The starting design is a 93-residue minibinder of four helices, set against an MPN domain-containing protein. All structures and binding effects here are inferred by computation, not observed.

Target sequence: MNMVFTPAEKRAITRAKNILAEKLSTYDVAFNSPHSVNEFLMLRLADEEREHFEVLFLNSQNQLIVCERLFSGTINAASVYPREVIKRALELNAAAMILAHNHPSGNPEPSRADINITKKIKDAASLVDIDVLDHLIIGGADHVSFAQRGLI

Starting binder sequence: SLSRAEKILIDIAIKIGDMMIEKGIKELDDVVDFAKKYAEERGLIKFLPYFVIMSYFVMQWREQGLSEEEIRKNLKILLKSLDEYLKELERNQ

The predicted pose of the binder on its target:
């Protein structure tokens, strides 16, 4: 059964589409709060069928510079390279990072490999004064924060 | 059935609707303004039409006294209808 929109609702939908089209043309994407990162990543990664490793690169005011998908496929020491993460952070003049990846299974529990690679990246970043603030694992509609679990 | 992303979108729409009720927002233009601010602050502007319409209906259904279960059932239908309407708008441009 399909719902029918009133004229007022149709105008609101059109207004929302126009705002969206304007924003896409200016590339004006900003995080104003760190607590919103979970919703962003969950909507971005929840339906992905492969593992993807992404990094939110942040400036000194913890505002998003860019979210980049750096690696795809099973996430482990053979597939995630700390030097490539740090290289990209330096190219972007990032002061901080939030790491993210998804488990297509829907289970967001960290593996030992997830813990180990997070430590390697954090140690490497700290040597060049870049903070790793968290690692978020997305498992469908659930997530785990390393920071909340005391793993970072 | 709903994809994982669609379930998340419904959860967010309920949250936005409840926030607007708490702030006394009632008019559709004010709903658009609030949802825009919410989406911009969170990098979710691509979902703005969904936030606007779905949260507006949550507000109305809360006022009508519908249960949480019925609101979620109606949001599933609304989401599909909005998807179809947005696709029709794109085809007619």

The binder's first helix lies across target residues Glu39, Met42, Leu43 and Asp47. Its other helices gather around the target's N-terminal stretch, from Met3 and Phe5 along the helix bearing Ile13, Arg15 and Ile19. The end of the binder's second helix and the following loop also reach target Glu39 and Leu43.

## Round 1

We put alanine in place of Ile12, which rests against target Glu39 and Leu43 from the first helix. Is the predicted effect affinity-enhancing, affinity-reducing or neutral?

Strongly affinity-reducing. The variant has no reliable placement on the target. Alanine probably leaves a gap where isoleucine supplied nonpolar surface.

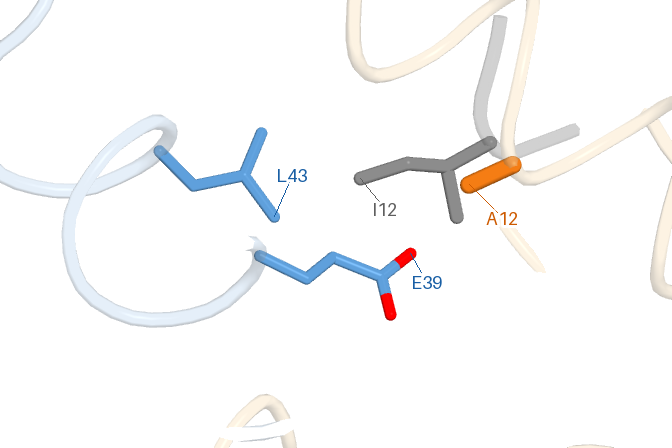
Alanine in place of Ile12 near target Glu39 and Leu43, with the old side chain gray, the new one orange and target residues blue. In every panel, a dashed line is a polar contact in that particular model; the discussion ignores those that don't recur across predictions.

## Round 2

Next comes phenylalanine in place of Leu48, a third-helix residue touching target Ala16 and Ile19. What is your verdict for predicted binding: a help, a hindrance or neither?

A hindrance. The binder's position becomes uncertain, perhaps because a rigid ring fits poorly so close to the target helix.

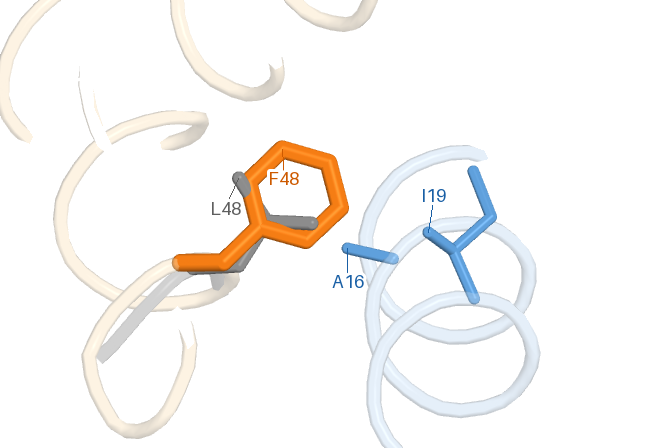
Phenylalanine in place of Leu48, with target Ala16 and Ile19.

## Round 3

Take isoleucine in place of Tyr56, which grazes target Glu9 from the third helix, and glutamine in place of Leu86, which meets target Lys17 from the fourth. Should we expect a stronger or weaker binder than the starting design?

Much weaker, with no dependable bound arrangement. Lost nonpolar packing could be responsible, but we cannot separate the two replacements.

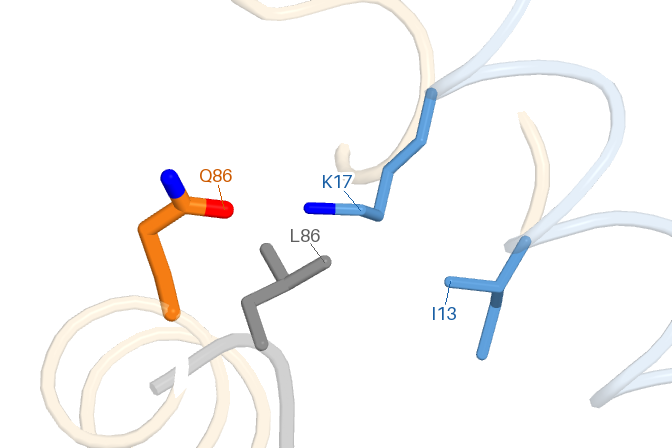
Glutamine in place of Leu86, overlaid on the earlier pose, with target Ile13 and Lys17.

## Round 4

Binder Arg4 touches target Ala46 and Gly140, and hydrogen-bonds to the backbone of target Pro104 and, through its own backbone, to Asp47. We try glutamate in place of Arg4, plus methionine in place of Glu41, which touches target Asn32. How would you classify the predicted effect on affinity?

Sharply reducing, and the complex cannot be modelled with confidence. A negative charge near target Asp47 may be unwelcome, though the methionine could also contribute.

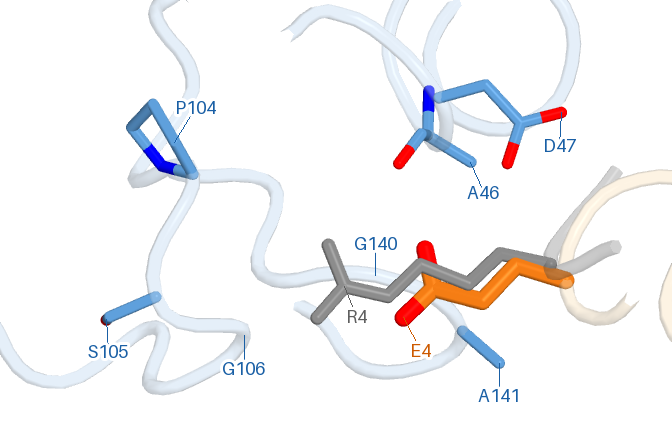
Glutamate in place of Arg4, overlaid on the earlier pose, with target Ala46, Asp47, Pro104 and Gly140.

## Round 5

Consider valine in place of Arg42, which ends the second helix, touching target Ser36 and forming a salt bridge with Glu39. Does this help or hinder modelled binding?

It hinders badly, and no convincing placement emerges. Valine lacks arginine's reach and charge and is less suited to a helix, any of which might matter.

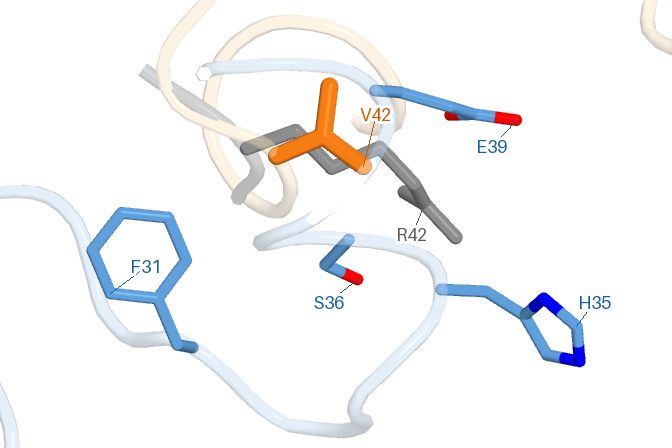
Valine in place of Arg42, with target Phe31, His35, Ser36 and Glu39.

## Round 6

Now we put tyrosine in place of Ile53, which sits against target Glu9 and Ile13 from the third helix. Is predicted binding stronger or weaker?

Weaker. Tyrosine keeps those partners, reaches target Phe5 and hydrogen-bonds to Glu9. However, binder Ile77 loses target Met3, and binder Leu82 loses Phe5. The ring seems to gain its contacts at its neighbors' expense.

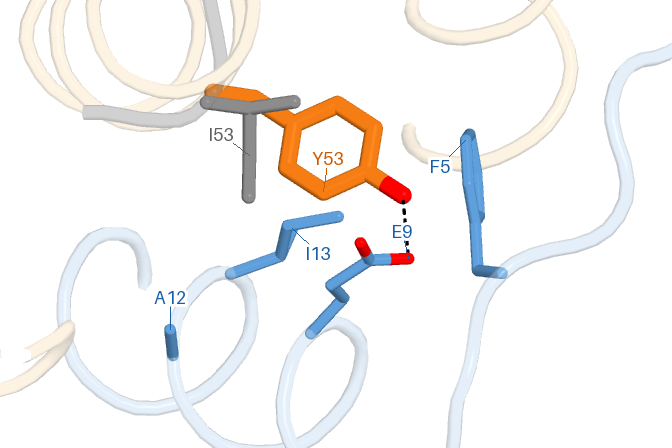
Tyrosine in place of Ile53, with target Phe5, Glu9, Ala12 and Ile13.

## Round 7

Suppose we put tyrosine in place of Leu86, which leans on target Lys17. Would you expect affinity to be enhanced, reduced or unchanged?

Reduced. There is no trustworthy structure to explain why, but leucine may suit the lysine's hydrocarbon stem better than this polar-tipped ring or the earlier glutamine.

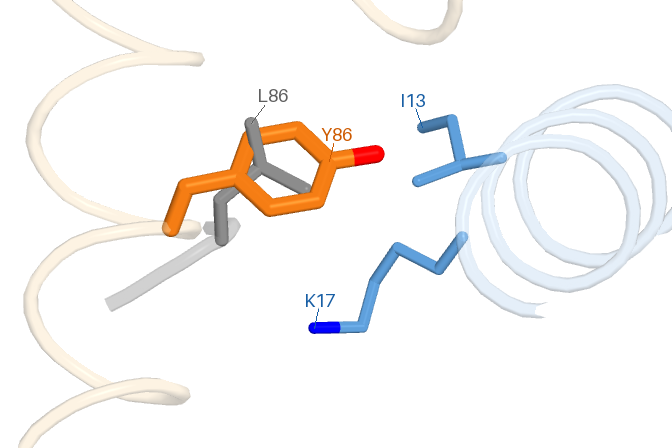
Tyrosine in place of Leu86, overlaid on the earlier pose, with target Ile13 and Lys17.

## Round 8

We pair serine in place of Ala5, whose backbone hydrogen-bonds to target Asp47, with isoleucine in place of Leu28, which touches target Ala8, Glu9 and Ala12 from the second helix. A help or a hindrance for predicted binding?

A help, and both are carried forward. Serine keeps the backbone bond and adds its hydroxyl as a partner for Asp47, while isoleucine retains Glu9 and Ala12. Binder Ser3 loses its bond to Asp47, and binder Ile12 loses target Leu43. The new hydrogen bond may outweigh these losses, but neither replacement is tested alone.

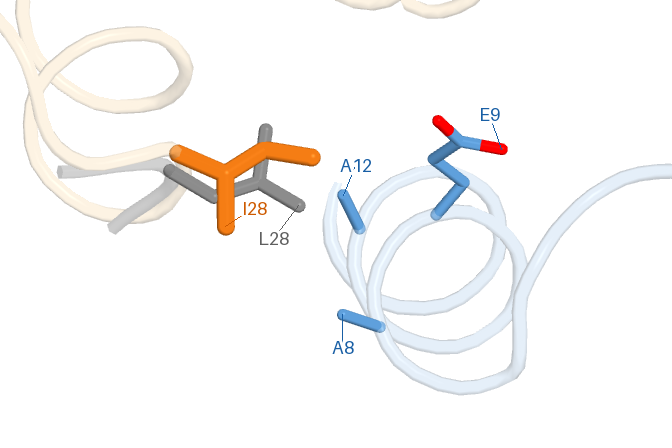
Isoleucine in place of Leu28, with target Ala8, Glu9 and Ala12.

## Round 9

In the loop after the second helix, we put tyrosine in place of Phe47, which contacts target Leu43. Is this predicted to bind more strongly or more weakly than the best design so far?

More strongly, so we keep it. The ring still rests on Leu43, and the contacts do not explain the gain.

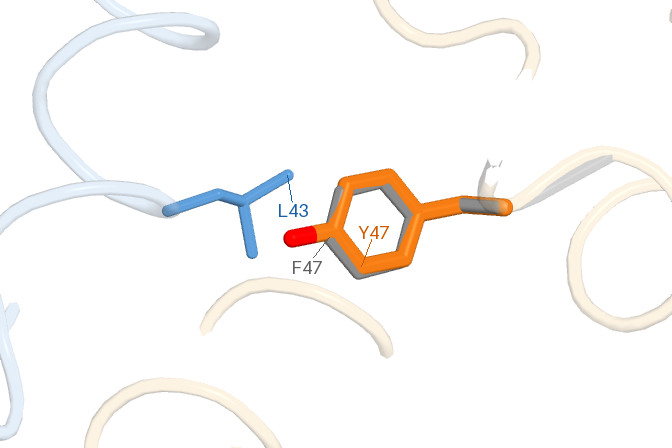
Tyrosine in place of Phe47, with target Leu43.

## Round 10

Here is a charge reversal in the second helix: arginine in place of Glu40, which forms a salt bridge with target Lys23. Is the computed effect affinity-enhancing, affinity-reducing or neutral?

Affinity-enhancing, and arginine joins the best design so far. It lies against target Asp28 and makes a salt bridge there. Binder Lys36 is no longer close to the like-charged Lys23, and binder Ile45 shifts from Lys23 to target Ile19 and Leu24. Better charge pairing and nonpolar packing may both contribute.

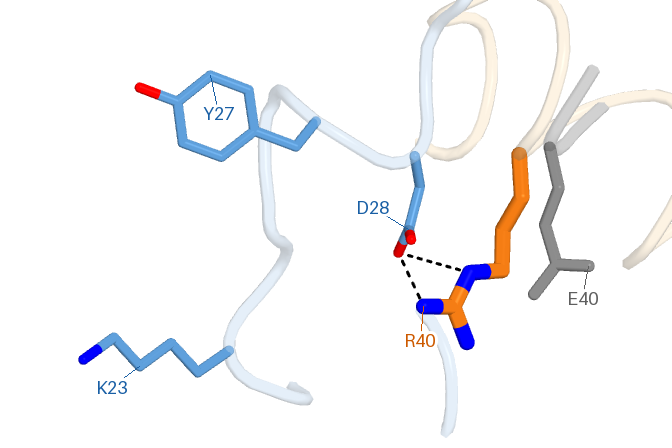
Arginine in place of Glu40, with target Lys23, Tyr27 and Asp28.

## Round 11

We try phenylalanine in place of Leu9, a first-helix residue touching target Leu43. Your verdict on modelled binding: help, hindrance or neither?

A large hindrance. The ring still meets Leu43, but binder Leu44 no longer does, suggesting that the extra bulk crowds a shared patch.

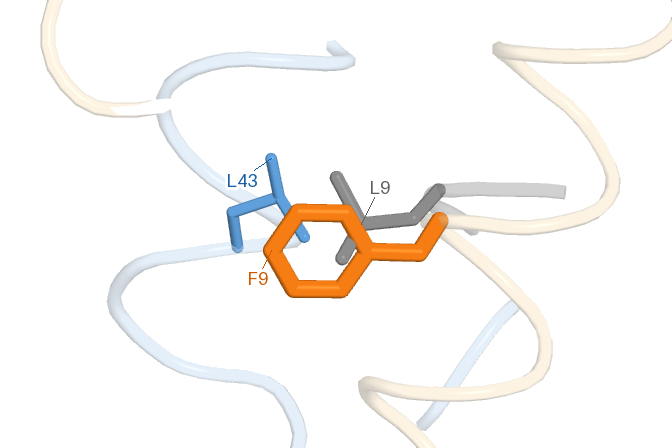
Phenylalanine in place of Leu9, with target Leu43.

## Round 12

The fourth helix receives methionine in place of Tyr85, which covers target Phe5, Lys10 and Ile13, and aspartate in place of Glu90, which just brushes target Lys17. Do you expect stronger or weaker binding?

Far weaker. Methionine holds only Ile13, and aspartate has no lasting contact. Among other shifts, target Phe5 trades binder Leu82 for Phe57. Losing the broad aromatic face is a plausible cause, although the pairing leaves that open.

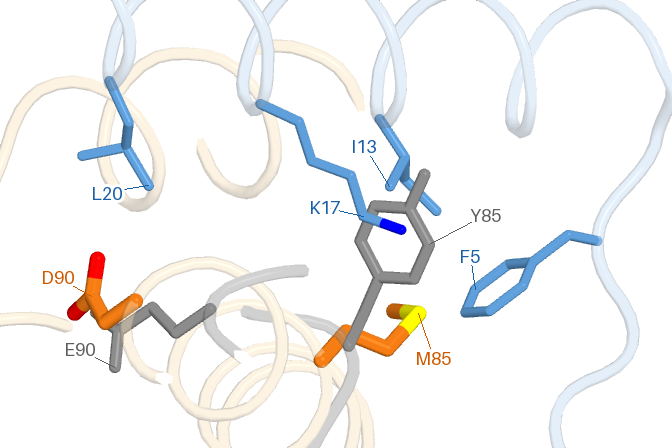
Methionine in place of Tyr85 and aspartate in place of Glu90, with the old binder overlaid on the new pose, near target Phe5, Ile13, Lys17 and Leu20.

## Round 13

Take tyrosine in place of Arg4, the partner of target Ala46, Asp47, Pro104 and Gly140, with aspartate in place of Pro49, which touches target Ala16 from the third helix. Is predicted affinity enhanced, reduced or unchanged?

Reduced. Tyrosine adds target Ala141 but loses the hydrogen bond to Pro104. Aspartate only skims target Leu20, and the second helix's contacts shift. Either the missing bond or a charge beside nonpolar surface could be the cost.

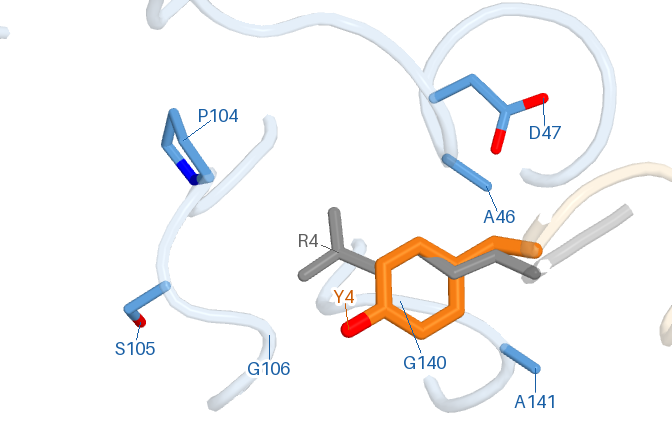
Tyrosine in place of Arg4, with target Ala46, Asp47, Pro104, Gly140 and Ala141.

## Round 14

What about isoleucine in place of Leu9, against target Leu43: a help, a hindrance or neither for computed binding?

Neither, really, so leucine stays. Isoleucine keeps the contact, while binder Leu44 loses Leu43, just as it does with phenylalanine. That loss alone therefore cannot explain phenylalanine's penalty, and the ring's size or shape is the likelier cause.

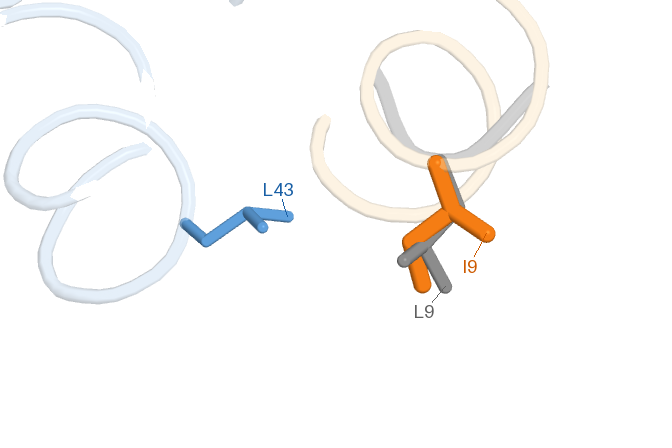
Isoleucine in place of Leu9, with target Leu43.

## Round 15

We combine aspartate in place of Tyr38, which hydrogen-bonds to target Glu39 from the second helix, and histidine in place of Tyr85, which spans target Phe5, Lys10 and Ile13. Is modelled binding stronger or weaker than for the best design so far?

Much weaker. Neither new residue keeps a steady hold on the target. Aspartate may be repelled by Glu39, and histidine may be too small and polar for its patch, but their shares are unknown.

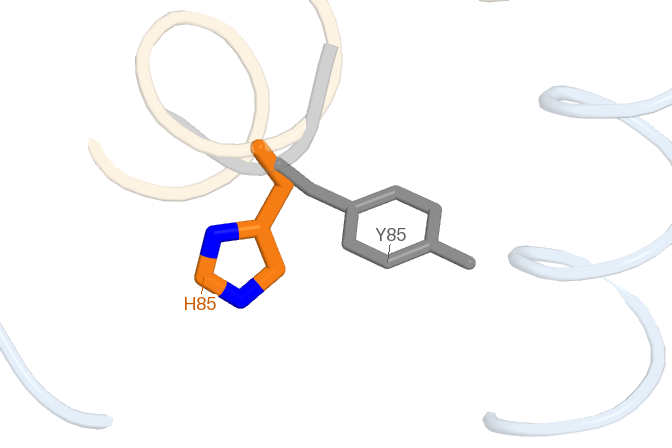
Histidine in place of Tyr85, with the old binder overlaid on the new pose and no target residue near enough to draw.

## Round 16

Now consider tyrosine in place of Arg42, which at this stage rests on target Ser36 without its earlier salt bridge. Would you class the predicted effect as enhancing, reducing or neutral?

Affinity-reducing. Tyrosine touches target Ser36 and Glu39, while binder Ile45 loses target Ile19. Together with the valine result, this suggests that a long, positive side chain suits the neighborhood of Glu39.

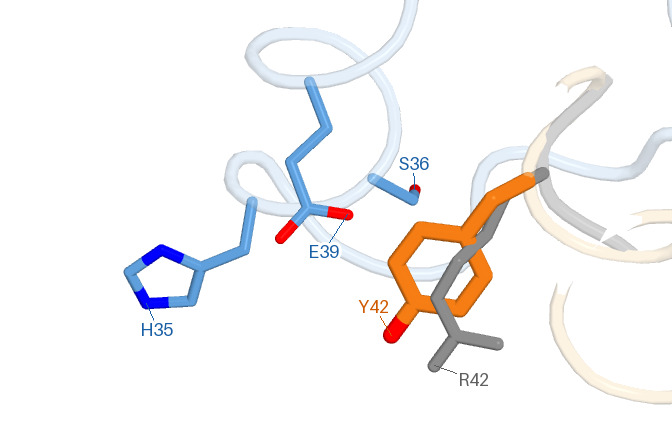
Tyrosine in place of Arg42, with target His35, Ser36 and Glu39.

## Round 17

We put phenylalanine in place of Ile8, nestled against target Met42, Leu43 and Ala141, and valine in place of Tyr47, also on Leu43. Does the pair help or hinder predicted binding?

It hinders greatly. Phenylalanine exchanges Ala141 for target Glu39, valine scarcely reaches Leu43, and binder Leu9 loses Leu43. Binder Ser3 regains its bond to target Asp47, but that apparently cannot offset the disturbed packing, for which either replacement may be responsible.

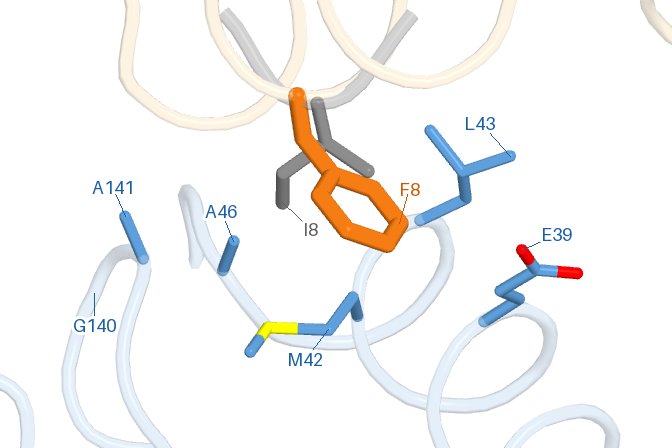
Phenylalanine in place of Ile8, with target Glu39, Met42, Leu43 and Ala141.

## Round 18

Take phenylalanine in place of Leu82, which meets target Phe5 and Ile13 from the fourth helix. Is the prediction a stronger binder or a weaker one?

Far weaker. The ring only grazes target Ile13 and Ala16. Binder Ser81 loses its hydrogen bond to the backbone of target Met3, and binder Tyr85 loses target Lys10. The ring probably cannot fit leucine's space and displaces the helix.

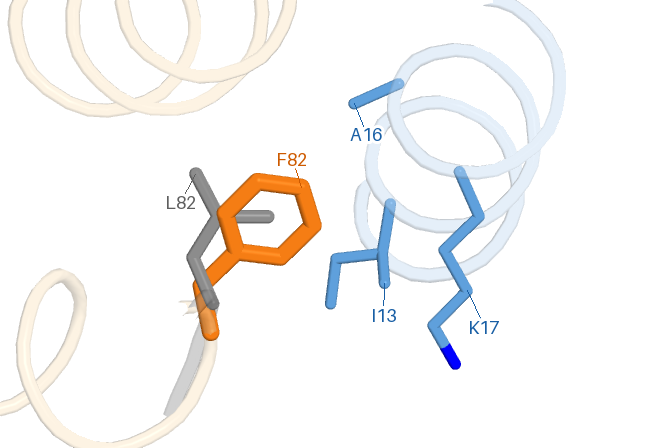
Phenylalanine in place of Leu82, with the old binder overlaid on the new pose, near target Ile13, Ala16 and Lys17.

## What the predictions favor

The best design overall comes from round 10 and carries Ser5, Ile28, Arg40 and Tyr47. It is predicted to bind far better than the starting design, with a confidently modelled interface.

Final binder sequence: SLSRSEKILIDIAIKIGDMMIEKGIKEIDDVVDFAKKYARERGLIKYLPYFVIMSYFVMQWREQGLSEEEIRKNLKILLKSLDEYLKELERNQ

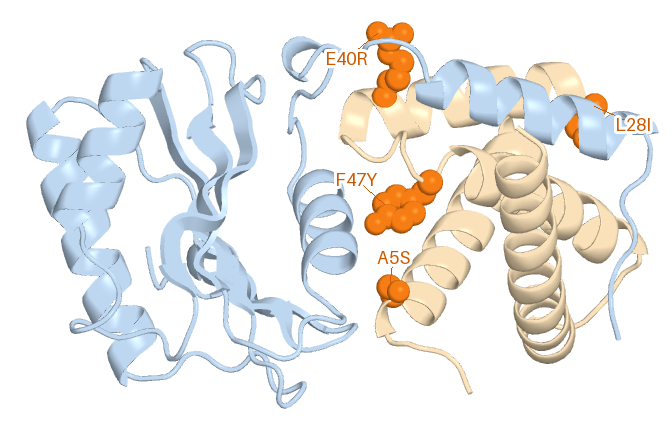
The final complex, with the target pale blue, the binder pale orange and side chains that differ from the start as orange spheres.

So what does this target want? Around its Leu43, the predictions favor branched nonpolar side chains at binder positions 8, 9 and 12, with tyrosine at 47. Along its N-terminal stretch, they favor keeping binder Leu48, Ile53, Leu82 and Leu86, and probably Tyr85, which is only replaced in pairs.

The target's acidic residues appear to want positive charges or hydrogen-bond donors: binder Arg40 for Asp28, Arg42 near Glu39 and, on the evidence of paired replacements, Tyr38 for Glu39 and Arg4 and Ser5 around Asp47.

The predictions discourage shrinking binder Ile12 to alanine, giving up Arg42 and, more tentatively, introducing acids at positions 4, 38 or 49. Most consistently, they disfavor aromatic rings where a leucine or isoleucine already fits, even when the ring makes new contacts of its own.